Researcher: The target is a carboxymuconolactone decarboxylase-like domain-containing protein: MFVFMSHAKVRADFLRSLEELDATVGRDLPEKLREMVRLRCSHINGCSYSVRLHSDGLAAGGVRVDLISALARPVKLMRADLVTEAEAAALRLAEILTDYPRGIELEARDQAAKYFTPRQLGSIVEVVAVVNAWNRVTRGSE

The starting design is an 82-residue minibinder: MKSEKEEKKLFKELIGSLRKLERVVIKLVKTKDKKERKKLYKKAVKSFLKLLEKVDKANTKYEEYFYDKLDGLAKILSKFQN

Folding the sequences together gives this model.
Amino acid sequence: MFVFMSHAKVRADFLRSLEELDATVGRDLPEKLREMVRLRCSHINGCSYSVRLHSDGLAAGGVRVDLISALARPVKLMRADLVTEAEAAALRLAEILTDYPRGIELEARDQAAKYFTPRQLGSIVEVVAVVNAWNRVTRGSE
Amino acid sequence: MKSEKEEKKLFKELIGSLRKLERVVIKLVKTKDKKERKKLYKKAVKSFLKLLEKVDKANTKYEEYFYDKLDGLAKILSKFQN
């Protein structure tokens, strides 16, 4: 819950709108995958509050600790048995949209398209956009 | 940008937290009672997640060392998950 930061200068109505938007994105994706994407992006963006929030959420959902730990690093370094091919593709897309140089996002999108409908691909993009916004608001308000 | 003195202080603090977690994991591995094992597992996971956050927050030049240690402990912990 990021509604109020102790020294944030971000308007409360902006935070409320972001929270409402966050509640709507990714409903057609498994909850585990949404949280995995959120955690991966939060590590890339160095948002320790968000890292704790999403890692706690995954643990509460029964997700294995070795998977939670592995999300601290790029998906290409993960053991193949930690995630499905669909999950890996979604995470790769999330990484590219968050921190990778231009020019490879089409390849990541094409790979994810093997496992997700166009609406679900849109949902991944939306989840990534919103968690990145939260990471920036949280870090920017610290 | 952190000074070398700041980096050494962070390293010492994180090492302390890591050693505490390691002690809980060792106790978990040696415990045969199923009820006590579950209790220790939950304590170890909670401590693990706190350390993961601390490593990320510290943003030290030593972070890869700590992520490597956490990965190793996570493999052990996952063997005790139901």
């Amino acid at each position: 819950m990021f509604v109020f930061m102790s020294h944030a200068k971000v308007r409360a109505d902006f935070l409320r709108s972001l929270e409402e938007l966050d509640a709507t994105v990714g409903r057609d994706l498994p909850e585990k995958l949404r949280e995995m994407v959120r955690l991966r992006c939060s590590h890339i963006n160095g948002c320790s509050y968000s890292v704790r929030l999403h890692s706690d959420g995954l643990a509460a959902g029964g997700v294995r600790v070795d998977l939670i730990s592995a999300l601290a690093r790029p998906v290409k370094l993960m053991r193949a048995d930690l995630v499905t091919e669909a999950e890996a593709a979604a995470l790769r897309l999330a990484e590219i949209l968050t921190d990778y140089p231009r020019g490879i996002e089409l390849e990541a999108r094409d790979q994810a398209a093997k496992y997700f409908t166009p609406r679900q691909l849109g949902s991944i993009v939306e989840v990534v956009a919103v968690v990145n916004a939260w990471n920036r608001v949280t870090r920017g308000s610290e | 940008m952190k000074s070398e003195k700041e980096e050494k202080k962070l390293f010492k603090e994180l090492i302390g937290s890591l050693r505490k977690l390691e002690r809980v994991v060792i106790k978990l591995v040696k415990t045969k009672d199923k009820k006590e094992r579950k209790k220790l597992y939950k304590k170890a996971v909670k401590s693990f997640l706190k350390l993961l956050e601390k490593v990320d927050k510290a943003n030290t030049k030593y972070e890869e060392y700590f992520y490597d240690k956490l990965d190793g402990l996570a493999k052990i912990l996952s063997k005790f998950q139901n």

Where do they meet?

Modeller: The binder's second helix, including Val45 through Lys57, and third, including Glu64 through Lys79, face a largely helical site. The target offers hydrophobic Val65 and Ala72, polar His43, Ser48 and Ser69, and charged Arg52, Asp66 and Arg73. Every structure and effect on binding here is a computational judgment, with nothing measured.

Researcher: Is binding enhanced by phenylalanine in place of Tyr67, isoleucine in place of Leu77 and alanine in place of Ser78?

Modeller: Yes, predicted binding is enhanced, and this candidate becomes the baseline. Ile77 rests against target Val65, which leucine only grazed, while Phe67 still meets target Ala72. Ala78 gives up hydrogen bonds to target Asp66 but packs against it and Arg64. Better packing may outweigh those bonds, though no edit is isolated.

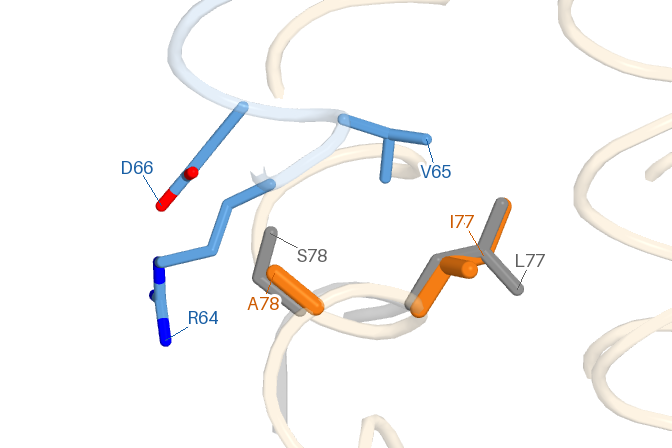
Alanine in place of Ser78 and isoleucine in place of Leu77, old side chains gray and new orange, with target Arg64, Val65 and Asp66 blue. The close-ups each come from a single predicted structure, whose polar contacts are dashed; the text follows the consensus of the predictions, so the two can differ.

Researcher: Tighter or looser with aspartate in place of Glu64, phenylalanine in place of Asp71 and histidine in place of Gln81?

Modeller: Much looser, as predicted, with no reliable placement. Glu64's salt bridge to target Arg73 and Gln81's hydrogen bond to the target's Gly62 backbone may depend on side-chain reach.

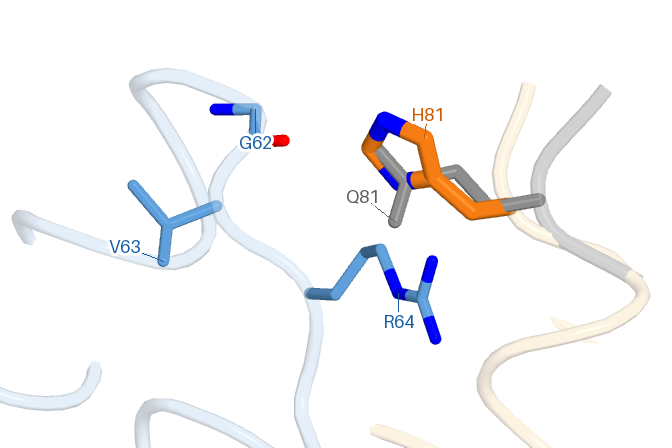
Histidine in place of Gln81, with target Gly62, Val63 and Arg64.

Researcher: Would methionine in place of Phe48, tryptophan in place of Glu53 and valine in place of Ala74 make a stronger or weaker binder?

Modeller: Far weaker, by prediction, and its position is uncertain. Tryptophan cannot keep Glu53's salt bridge to target Arg52, and the other edits may disturb packing around target Val65.

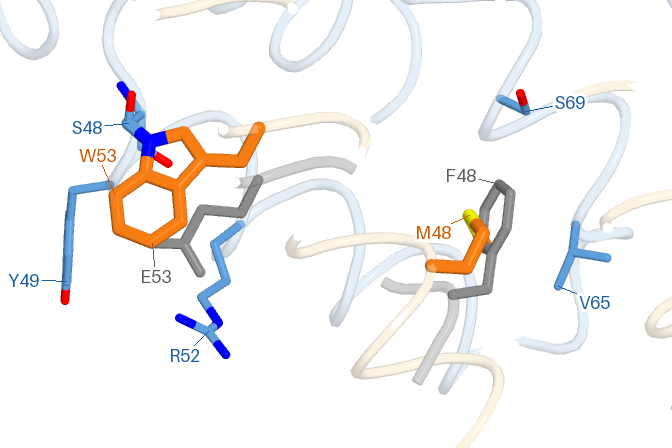
Tryptophan in place of Glu53 and methionine in place of Phe48, with target Arg52 and Val65.

Researcher: Is binding enhanced by threonine in place of Phe48, aspartate in place of Glu64 and glutamine in place of Ala78?

Modeller: No, predicted binding is greatly diminished, without a dependable pose. Threonine probably cannot cover target Val65 and Ser69 as the ring does.

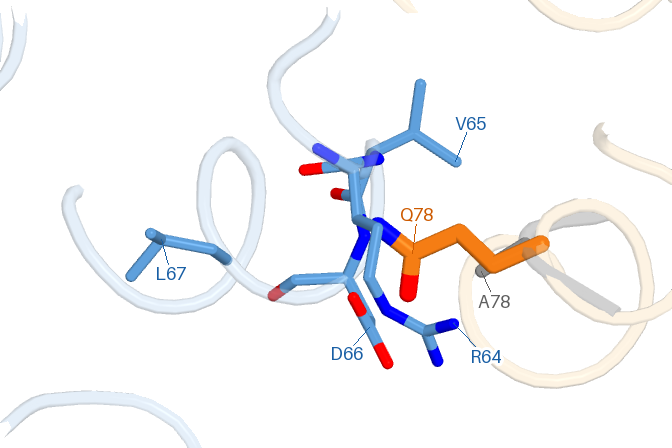
Glutamine in place of Ala78, overlaid on the baseline pose, with target Arg64 and Asp66.

Researcher: Tighter or looser with isoleucine in place of Phe48, serine in place of Leu49 and isoleucine in place of Lys57?

Modeller: Much looser, computationally. The new contacts are unresolved, but smaller residues could leave gaps where Phe48 meets target Val65 and Leu49 meets target Ser55.

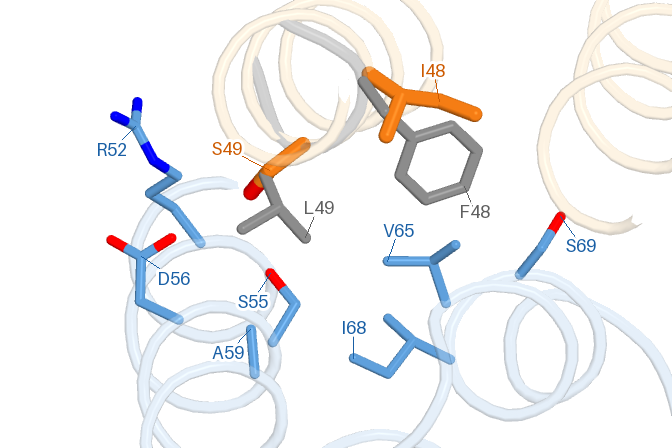
Isoleucine in place of Phe48 and serine in place of Leu49, overlaid on the baseline pose, with target Ser55 and Val65.

Researcher: Stronger or weaker with tyrosine in place of Val45, threonine in place of Leu70 and lysine in place of Ala78?

Modeller: Far weaker is the prediction, with no settled arrangement. Val45 lies against target Val65, and Ala78 against target Arg64 and Asp66, so larger replacements may crowd that stretch.

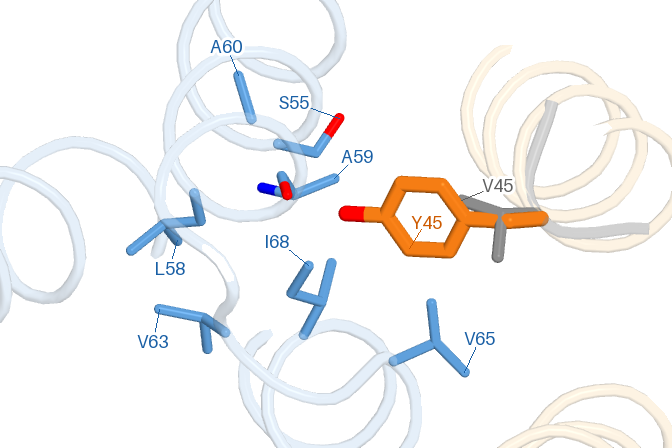
Tyrosine in place of Val45, overlaid on the baseline pose, with target Ala59 and Val65.

Researcher: Is binding enhanced by isoleucine in place of Leu10, phenylalanine in place of Asp56 and serine in place of Ala78?

Modeller: No, modelled binding falls sharply. Phe56 touches target His43, Gly46 and Ser48 but loses aspartate's hydrogen bond to His43. Its bulk may displace the second helix, since Leu52 leaves target His43, and Glu53 and Lys57 leave target Ser48. Ser78 regains hydrogen bonds, while first-helix position 10 makes no lasting contact either way.

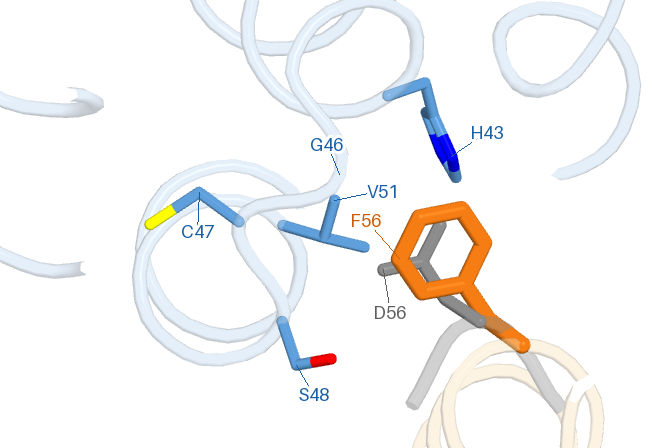
Phenylalanine in place of Asp56, with target His43, Gly46 and Ser48.

Researcher: Tighter or looser with tryptophan in place of Glu53, histidine in place of Lys57 and aspartate in place of Phe67?

Modeller: Predicted to be much looser, with uncertain docking. Losing both the salt bridge to target Arg52 and the ring against target Ala72 is a plausible cause.

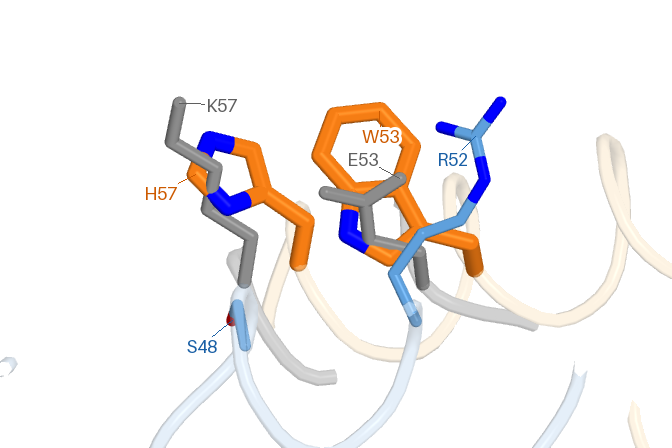
Tryptophan in place of Glu53 and histidine in place of Lys57, with target Ser48 and Arg52.

Researcher: Stronger or weaker with glutamine in place of Ala74, alanine in place of Lys75 and lysine in place of Ala78?

Modeller: Far weaker as modelled, and not reliably placed. Removing Lys75 should ease repulsion from target Arg79, but long side chains may not fit where the two alanines meet target Asp66.

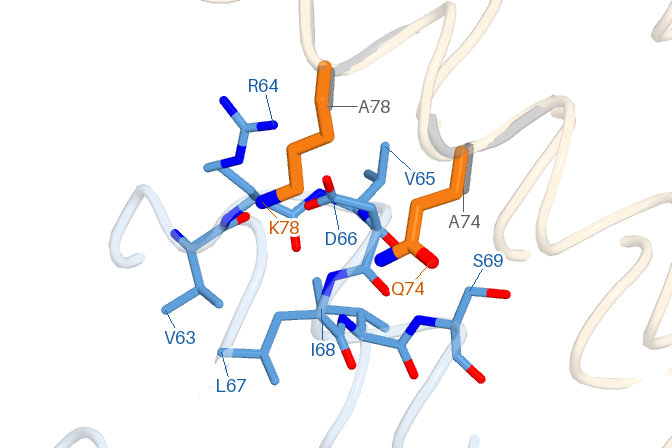
Glutamine in place of Ala74 and lysine in place of Ala78, overlaid on the baseline pose, with target Arg64, Val65 and Asp66.

Researcher: Is binding enhanced by leucine in place of Phe48, tyrosine in place of Glu53 and phenylalanine in place of Asp71?

Modeller: No, computed binding is greatly diminished, and no clear pose emerges. Tyrosine lacks the charge that pairs with target Arg52, and leucine may cover target Val65 less fully.

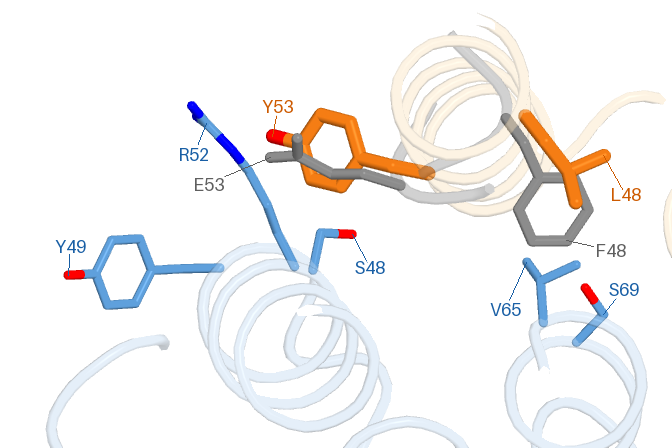
Tyrosine in place of Glu53 and leucine in place of Phe48, with target Arg52 and Val65.

Researcher: Tighter or looser with alanine in place of Val45, asparagine in place of Asp68 and leucine in place of Lys79?

Modeller: Much looser is expected, with the geometry unresolved. Lys79 has no consistent contact, so likelier causes are thinner packing against target Val65 and neutralizing Asp68, a partner of target Arg73.

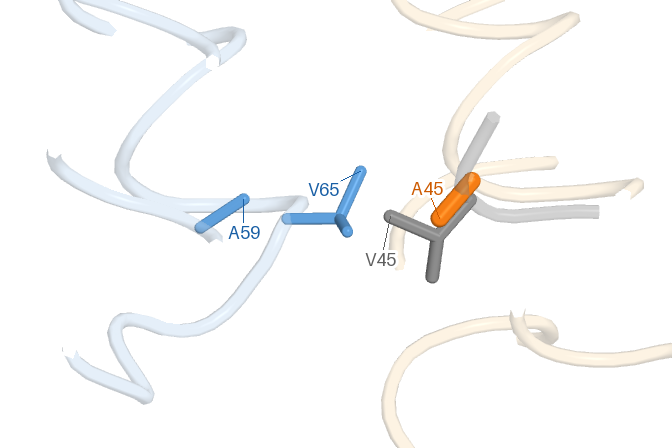
Alanine in place of Val45, with target Ala59 and Val65.

Researcher: Stronger or weaker with asparagine in place of Leu52, alanine in place of Glu64 and phenylalanine in place of Lys75?

Modeller: Far weaker, by prediction. Asn52 only brushes target His43, where leucine packed, and Ala64 offers target Arg73 a backbone hydrogen bond instead of a salt bridge. Asp71 now pairs with that arginine and Phe75 meets target Arg79 without repulsion, but these apparently cannot compensate.

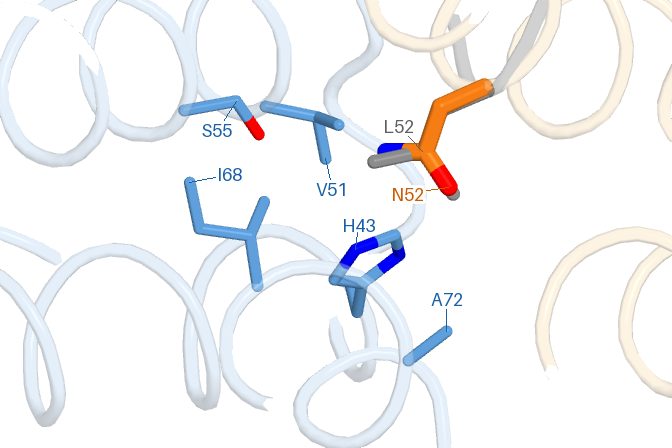
Asparagine in place of Leu52, with target His43, Val51 and Ser55.

Researcher: Is binding enhanced by tyrosine in place of Leu49, lysine in place of Glu64 and phenylalanine in place of Leu70?

Modeller: No, predicted binding drops steeply, leaving placement doubtful. Lys64 could repel target Arg73, which glutamate attracted, and Tyr49 may crowd target Ser55.

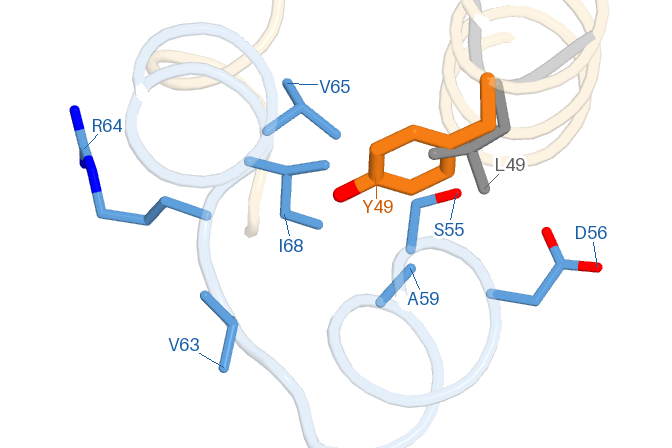
Tyrosine in place of Leu49, overlaid on the baseline pose, with target Ser55 and Ala59.

Researcher: Tighter or looser with proline in place of Phe48, threonine in place of Leu49 and histidine in place of Ala78?

Modeller: Much looser as computed, without a trustworthy structure. Proline removes the ring against target Val65 and Ser69 and may kink the second helix.

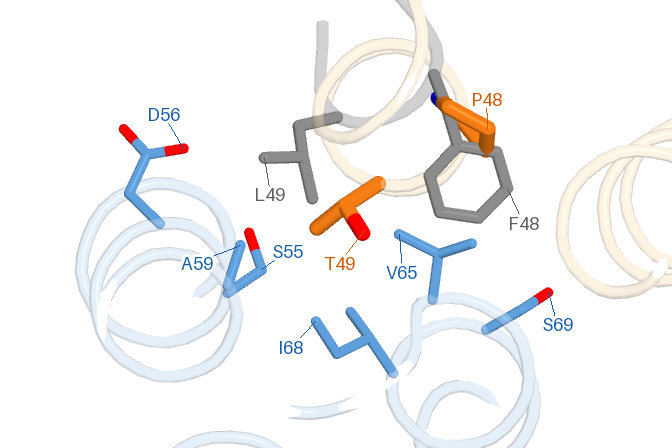
Threonine in place of Leu49 and proline in place of Phe48, overlaid on the baseline pose, with target Ser55 and Val65.

Researcher: Stronger or weaker with glutamate in place of Lys50, threonine in place of Leu52 and aspartate in place of Phe67?

Modeller: Predicted to be far weaker. None of the new residues holds a contact, and Glu64's salt bridge and binder Asp56's hydrogen bond also disappear. Lys50 only skimmed target Arg52, so lost hydrophobic packing against target His43 and Ala72 probably matters more.

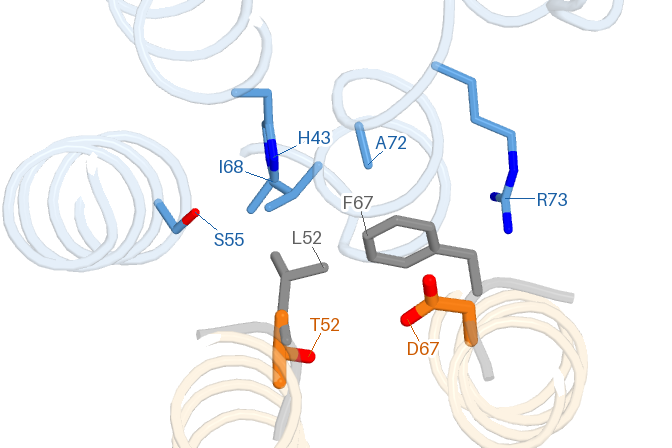
Threonine in place of Leu52 and aspartate in place of Phe67, with target His43 and Ala72.

Researcher: Is binding enhanced by isoleucine in place of Leu52, asparagine in place of Asp56 and tyrosine in place of Leu70?

Modeller: Yes, predicted binding is greatly enhanced, making this candidate the baseline. Asn56 trades the hydrogen bond to target His43 for one to the target's Ser48 backbone, nestling against Gly46, Ser48 and Val51. Tyr70 packs against target Ser69, which leucine hardly reached, while Ile52 makes only light contacts. Phe48, Leu49 and Phe67 gain target Ile68, Asp56 and Arg73, respectively. A neutral amide may be easier to bury and a ring may fill spare room, but the edits share the credit.

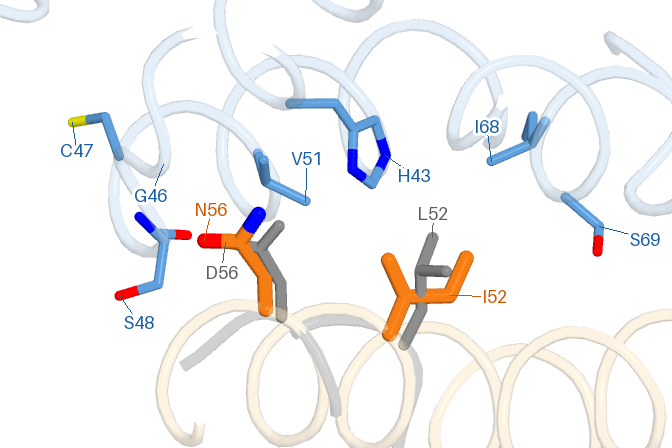
Asparagine in place of Asp56 and isoleucine in place of Leu52, with target His43, Ser48 and Val51.

Researcher: Tighter or looser with lysine in place of Leu49, aspartate in place of Asn56 and arginine in place of Phe67?

Modeller: Much looser, the prediction says, with no dependable pose. Three packed positions become charged, and Arg67 may repel target Arg73. Earlier designs dock with aspartate at 56, so that reversal alone seems insufficient.

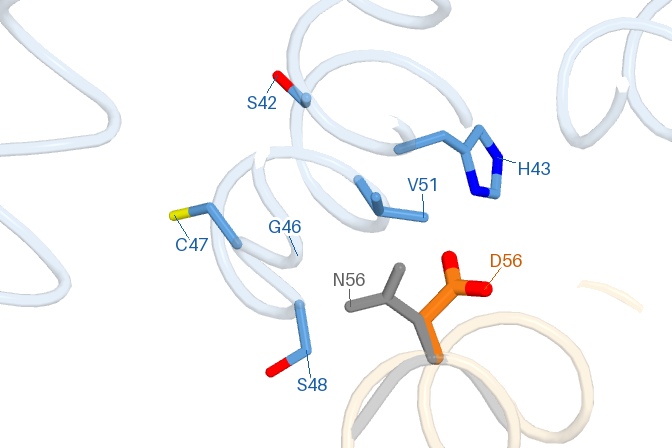
Aspartate in place of Asn56, overlaid on the baseline pose, with target Gly46, Ser48 and Val51.

Researcher: Which design is best overall?

Modeller: The one carrying Ile52, Asn56, Phe67, Tyr70, Ile77 and Ala78, with a confidently modelled interface and far better predicted binding than the start: MKSEKEEKKLFKELIGSLRKLERVVIKLVKTKDKKERKKLYKKAVKSFLKLIEKVNKANTKYEEYFFDKYDGLAKIIAKFQN

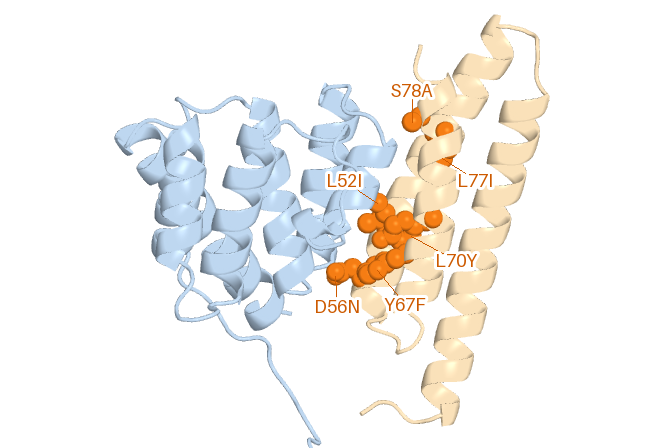
The final complex, target pale blue and binder pale orange, with changed side chains as orange spheres.

Researcher: What does this target want from a binder?

Modeller: The predictions favor hydrophobic Val45, Phe48 and Ile77 around target Val65, small residues at 74 and 78 beside target Asp66, and aliphatic ones at 49 and 52. They favor Asn56 by target Ser48, Phe67 against target Ala72, and Tyr70 and Asp71 at target Ser69. Acids suit two target arginines: Glu53 pairs with Arg52, and Glu64 and Asp68 with Arg73.

They disfavor removing those acids, replacing Phe48, adding bulk at 56, 74 or 78, and putting charge at 67. Because every candidate combines edits, each single-position preference remains an inference.